Q: What is the target, and where does the binder sit?

A: It is a bacterial HEPN domain-containing protein. The binder, a nanobody, is modelled against a loop and the adjoining helical surface. All structures are computed, and each effect comes from comparing predicted interfaces rather than from measurement.

Q: The target sequence is: MKTNLDLAHLLIRKAESDLAAVHRTITSEGPYDTGLFHCQQAVEKYLKALLAVHNINYPKIHDVTVLAELGEPFCPALSSLSFSLAEFNPFAVTIRYDDLDLDHEHSLPLLQEMLEKADQVRTIILNVLPEEIRPLTYK

The starting nanobody is: DVQLQASGGGSVQAGGSLRLSCVASQNDIEDFVLGWYRQVPGSQRERVALIYDDNATYAGSVEGRFTISRDNAKNSIYLQMNNLKPEDSAVYYCRAADDDDYWGQGTQVTVSS

This is the structural model for those sequences.
């Protein structure tokens, strides 16, 4: 009976680790394409945690817009974001296809933008999750 | 590449029922998030119902009146619409989504007062 909550907790911890990697990437001045991948991974894991808490066997996909549509009944704030979650989808595919041309001059500003957006998703999802699986020490 | 063929639309009086069907050209629809959306001219498509695995979710405006289901053996998705209202009038589109996104051609539902 607690298996879905344990899975959700694991996904939250992994998502927090992804965001920590983004922060380290910014501090160490790259590689920024890896940071963008971690932004997408964090959002995906937060959404999957939301589904897992509600005992939904989430689909094995990377498309965060589909995951968000499934999760919206449990977190209506997902439909009120000022940006589209589709903005994250290219970064899962981009990492697997290293030949995609990212402009190095714009990589850091893009990473900072996507981190801010990932933090917004983090905040609205954590607000509707059970307190026992929320991060204890993250700001 | 998945092609979806929607059918079952038509005209009905308020309080009536319709059942929409959507047949996929490919097998293995069980791996997709399946859904029905509707659109009134001049508006964006709105989600009506989604189903994945054994879990279905509905827009609040149709909850308790509409039921989404699927038959994996027939590669088919259904929307049973009961107690129809004039505001349910729209073109209804079925959707199958994984990391790619596939839509049916739409079927018109018209509900008269």
């Amino acid at each position: 009976m607690k298996t879905n909550l344990d899975l959700a907790h694991l996904l939250i911890r992994k998502a927090e680790s992804d965001l920590a990697a983004v922060h380290r990437t910014i501090t160490s001045e790259g590689p920024y394409d890896t940071g963008l991948f971690h932004c997408q991974q964090a959002v995906e894991k937060y959404l999957k945690a939301l589904l897992a808490v509600h005992n939904i066997n989430y689909p094995k996909i990377h498309d965060v817009t589909v995951l968000a549509e499934l999760g919206e009944p449990f977190c209506p704030a997902l439909s009120s974001l000022s940006f589209s979650l589709a903005e994250f989808n290219p970064f899962a595919v981009t990492i697997r296809y290293d030949d995609l041309d990212l402009d190095h001059e714009h990589s850091l500003p893009l990473l900072q933008e996507m981190l801010e957006k990932a933090d917004q998703v983090r905040t609205i999802i954590l607000n509707v999750l059970p307190e026992e699986i929320r991060p204890l020490t993250y700001k | 590449d998945v092609q979806l063929q929607a059918s079952g639309g038509g005209s009905v009086q308020a309080g009536g029922s319709l059942r929409l069907s959507c047949v996929a050209s490919q097998n293995d629809i069980e791996d997709f998030v399946l859904g029905w959306y509707r659109q009134v001219p001049g508006s964006q498509r709105e989600r009506v119902a989604l189903i994945y695995d054994d879990n279905a979710t509905y827009a609040g405006s149709v909850e308790g009146r509409f039921t989404i289901s699927r038959d994996n053996a027939k590669n088919s998705i259904y929307l049973q619409m009961n107690n129809l209202k004039p505001e349910d009038s729209a073109v209804y589109y079925c959707r199958a989504a994984d990391d790619d996104d596939y839509w049916g051609q739409g079927t018109q539902v018209t509900v008269s007062s």

How do they meet?

A: Numbering each chain sequentially, without an antibody scheme, the nanobody's CDR2 lies along target loop residues I56 to P59 and reaches helical E69, L70 and P73. Its V33 rests on target P59, V66 and L70, while its R47 and R95 form salt bridges with target E72 and E69, respectively.

Q: What does Y to M at nanobody position 52 do?

A: The mutant is predicted to bind far worse. Y52, in CDR2, lies against target N57, Y58 and P59. With methionine no reliable pose emerges, so a flexible chain may be a poor substitute for the ring.

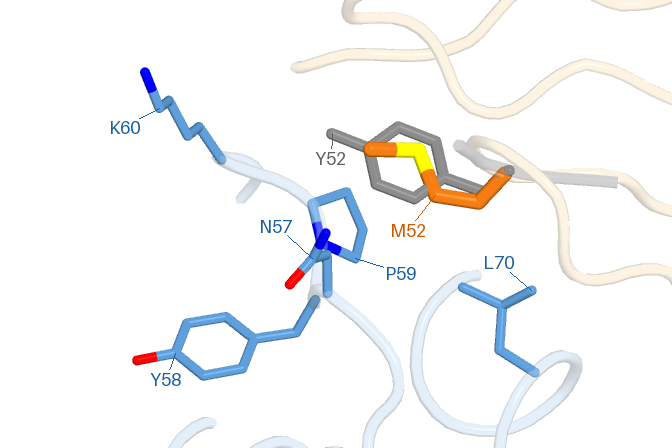
Y to M at position 52 near target N57, Y58 and P59, with the old side chain gray, the new one orange and target residues blue. Throughout, dashed lines are the polar contacts of just the one model drawn; the text follows the consensus of the predictions, so the two can differ.

Q: And D to E at position 99, in CDR3?

A: That is a large predicted loss. D99 touches target I61 and hydrogen-bonds to the backbone of H62 and D63. Glutamate keeps the charge but leaves the pose uncertain, perhaps because its extra carbon overshoots those backbone groups.

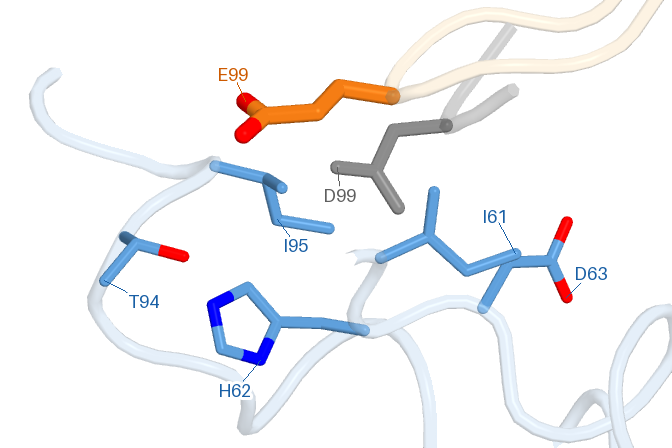
D to E at position 99, with target I61, H62 and D63.

Q: What about D to Y at position 99?

A: Predicted affinity is lower. The pose shifts, and Y99 lies against target K60, I61 and H62, trading aspartate's hydrogen bonds for a backbone-to-backbone bond with K60. Nanobody R47 gains a salt bridge to target E69, but V33 and L50 lose target L70, and Y37 loses its hydrogen bond to E69.

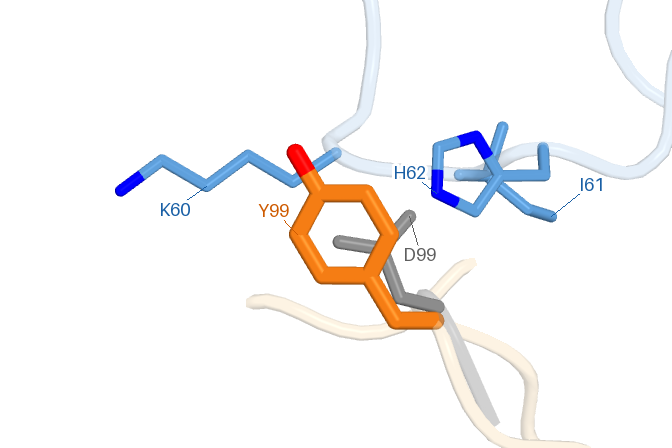
D to Y at position 99, with the old binder laid onto the new pose beside target K60, I61 and H62.

Q: And D to W at position 99?

A: It is predicted to destabilize the complex greatly, and no dependable pose remains. Tryptophan is bulky and presumably cannot reproduce aspartate's bonds to the target backbone.

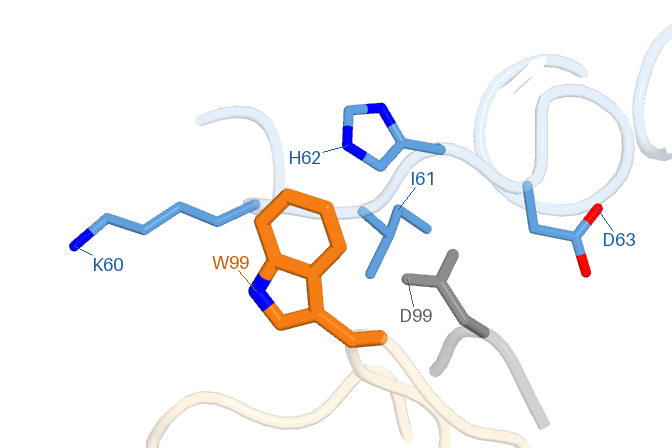
D to W at position 99, with target K60 through D63.

Q: How does Y to S at position 52 fare?

A: It is predicted to bind worse. Serine touches target L70, and both it and nanobody N55 gain hydrogen bonds to the backbone of target N57. These apparently do not make up for the ring's lost packing along N57 to P59.

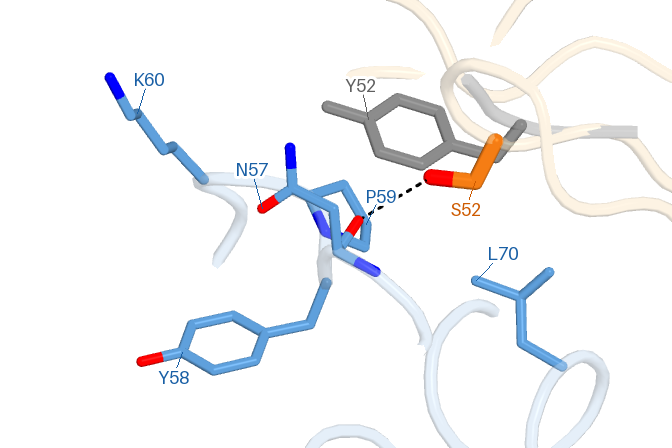
Y to S at position 52, with target N57 through K60 and L70.

Q: What happens with D to Q at position 99?

A: Predicted affinity is far lower, with no trustworthy pose. Glutamine can hydrogen-bond, but it is longer and neutral, which may not suit the backbone of target H62 and D63.

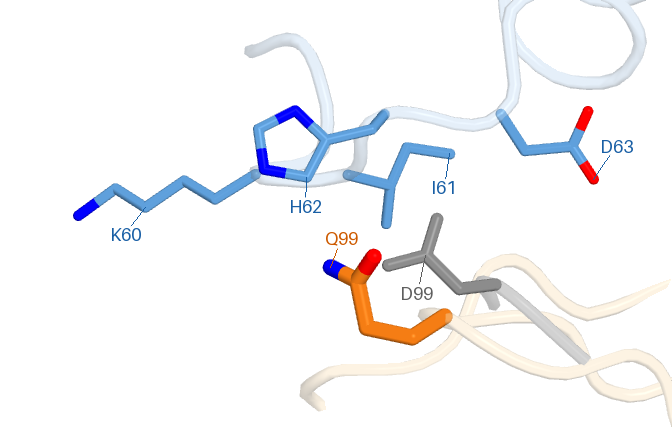
D to Q at position 99, with target K60 through D63.

Q: What about D to W at position 98, also in CDR3?

A: This is a predicted loss. D98 only grazes target I61, D63 and V66, whereas tryptophan presses against P59, K60 and I61. Nanobody D101 also comes close to target D63, and repulsion between these acids may offset the added packing.

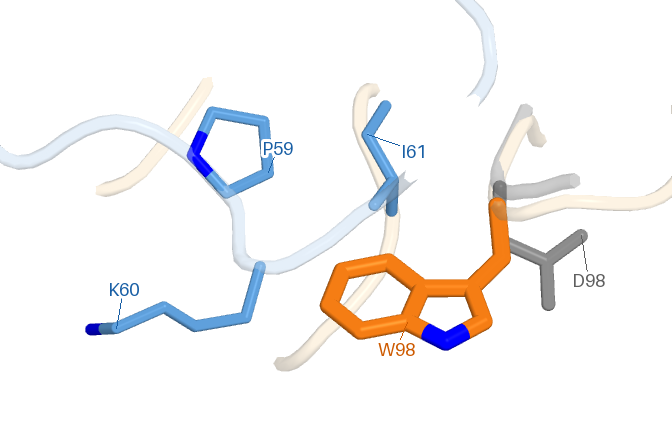
D to W at position 98, with target P59, K60 and I61.

Q: And D to T at position 98?

A: Predicted affinity is about the same. Threonine brushes the same three target residues as aspartate, suggesting that the charge here matters little. The starting nanobody remains the best design so far.

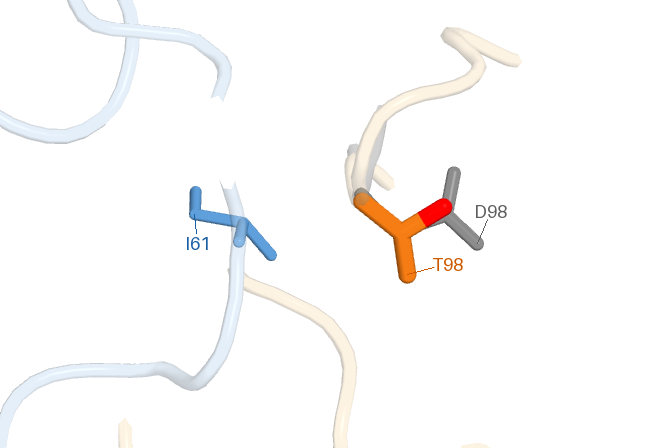
D to T at position 98, with target I61.

Q: What does T to Y at position 57 do?

A: It brings a large predicted loss. This CDR2 threonine sits against target P73. With tyrosine the complex cannot be placed reliably, possibly because the ring has too little room beside the helix.

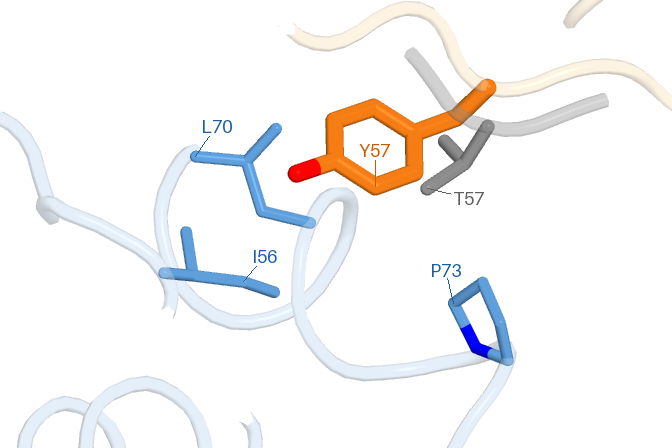
T to Y at position 57, with target I56, L70 and P73.

Q: How about L to A at position 50, in CDR2?

A: The substitution is predicted to destabilize the complex. Leucine covers target E69 and L70, while alanine makes no lasting contact, probably being too short. Nanobody Y52 picks up target L70, but D101 moves near the like-charged target D63.

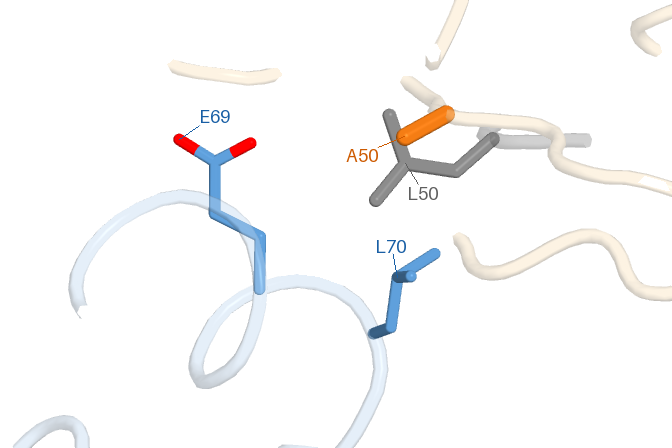
L to A at position 50, with target E69 and L70.

Q: And V to F at position 33, in CDR1?

A: The mutant is predicted to bind much worse. Valine nestles against target P59, V66 and L70. Phenylalanine is also hydrophobic but yields no convincing pose, suggesting that space here is tight.

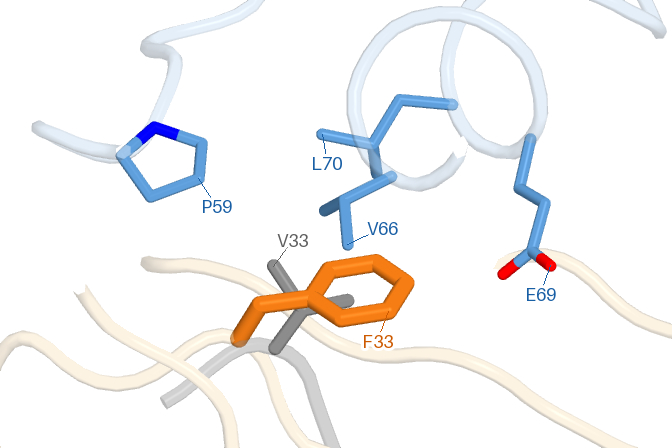
V to F at position 33, with target P59, V66, E69 and L70.

Q: What about N to H at position 55, in CDR2?

A: It is predicted to bind better, and becomes the best design so far. Both side chains rest on target I56, so the contacts do not explain the gain.

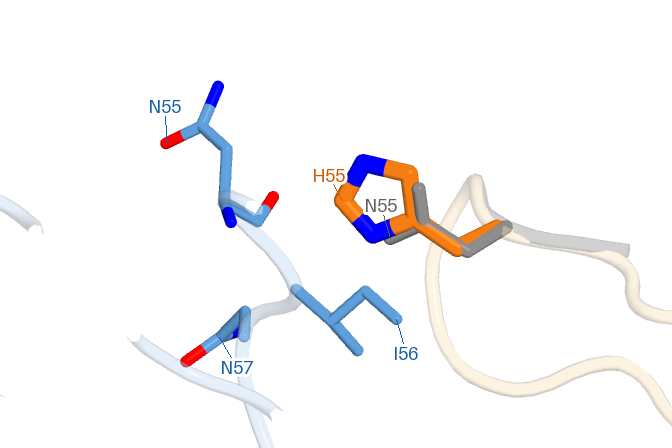
N to H at nanobody position 55, with the target's own N55, I56 and N57.

Q: With H55 in place, what does D to E at position 54 do?

A: Predicted binding is essentially unchanged. Neither acid keeps a steady contact with the target from this CDR2 position, and D54 stays.

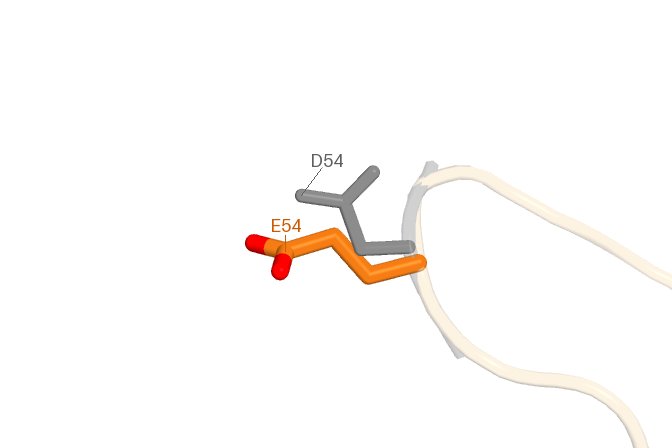
D to E at position 54, with no target residue close enough to be drawn.

Q: And D to E at position 99, now alongside H55?

A: Predicted affinity is lower than for the best design so far. Glutamate still touches target H62 but loses I61 and both hydrogen bonds to the backbone, although nanobody T57 gains contact with target L70. Aspartate's shorter reach again seems to matter.

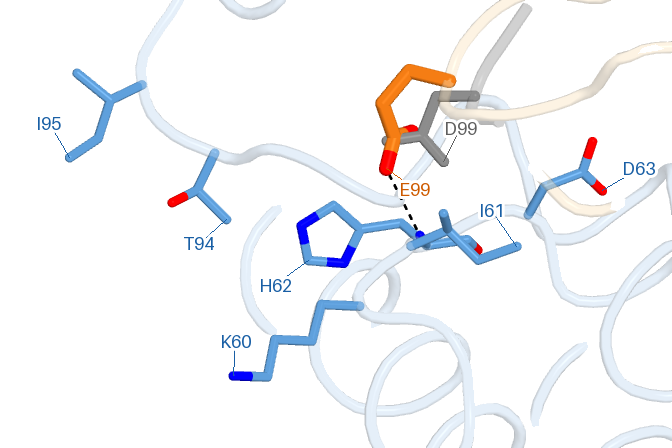
D to E at position 99 in the H55 design, with target K60 through D63, T94 and I95.

Q: What does A to L at position 97, in CDR3, do?

A: It is predicted to stabilize the complex and is kept along with H55. Alanine scarcely reaches target V66, whereas leucine packs against both I61 and V66. Nanobody H55 and T57 also gain target L70. The added nonpolar contact seems to outweigh the loss of Y37's hydrogen bond and R95's salt bridge to target E69, and of D99's contact with I61.

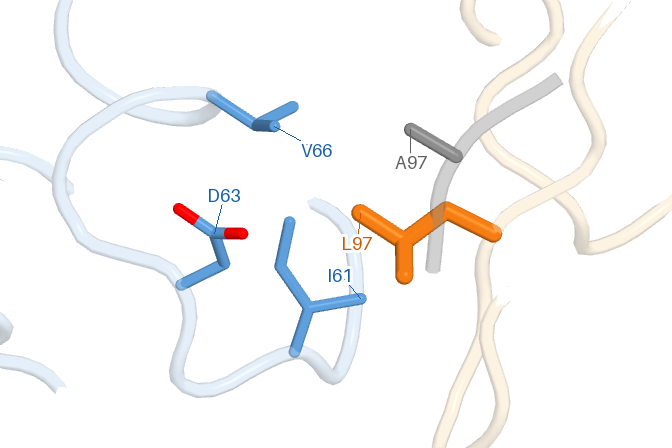
A to L at position 97, with target I61, D63 and V66.

Q: With H55 and L97, how does Y to H at position 52 fare?

A: It is a predicted gain, and is kept. Tyrosine here touches target N57, Y58, P59 and L70. Histidine gives up Y58, retains P59 and L70, and hydrogen-bonds to the backbone of N57. It may suit this spot by combining a ring, which methionine and serine lack, with the kind of bond serine makes.

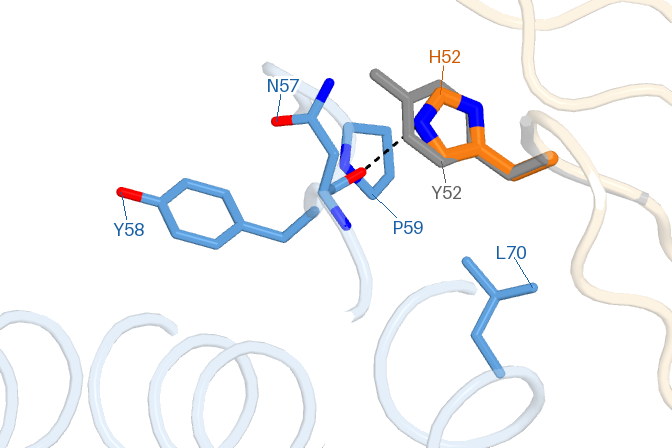
Y to H at position 52, with target N57, Y58, P59 and L70.

Q: Which design is best overall?

A: The one carrying H52, H55 and L97, which is predicted to bind far better than the start, with a confidently modelled interface. Its sequence is: DVQLQASGGGSVQAGGSLRLSCVASQNDIEDFVLGWYRQVPGSQRERVALIHDDHATYAGSVEGRFTISRDNAKNSIYLQMNNLKPEDSAVYYCRALDDDDYWGQGTQVTVSS

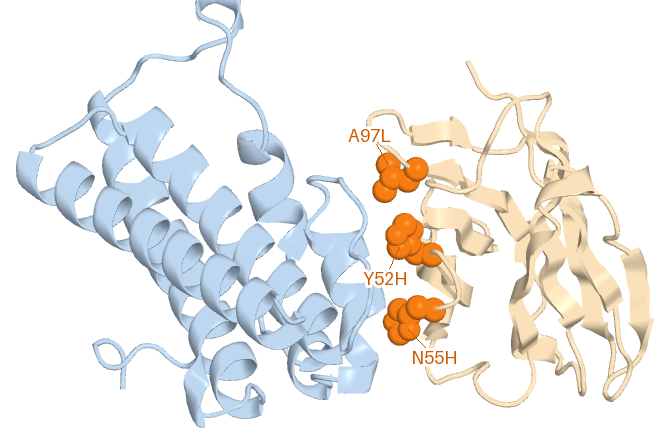
The final complex, with the target pale blue, the binder pale orange and the side chains that differ from the start as orange spheres.

Q: What does this target want from a binder?

A: The predictions favor well-sized nonpolar side chains over target P59, I61, V66 and L70: valine at nanobody position 33 and leucine at 50 and 97. They favor histidine at 52 and 55 and threonine at 57, which in the final model hydrogen-bond to the backbone of target N57, L70 and E69, respectively. Nanobody R47 and R95 supply positive charge opposite target E72 and D63.

Aspartate is preferred at 99 over every replacement tried, though it is not among the final model's main contacts. The predictions disfavor large aromatics at 33, 57, 98 and 99, alanine at 50, and methionine or serine at 52.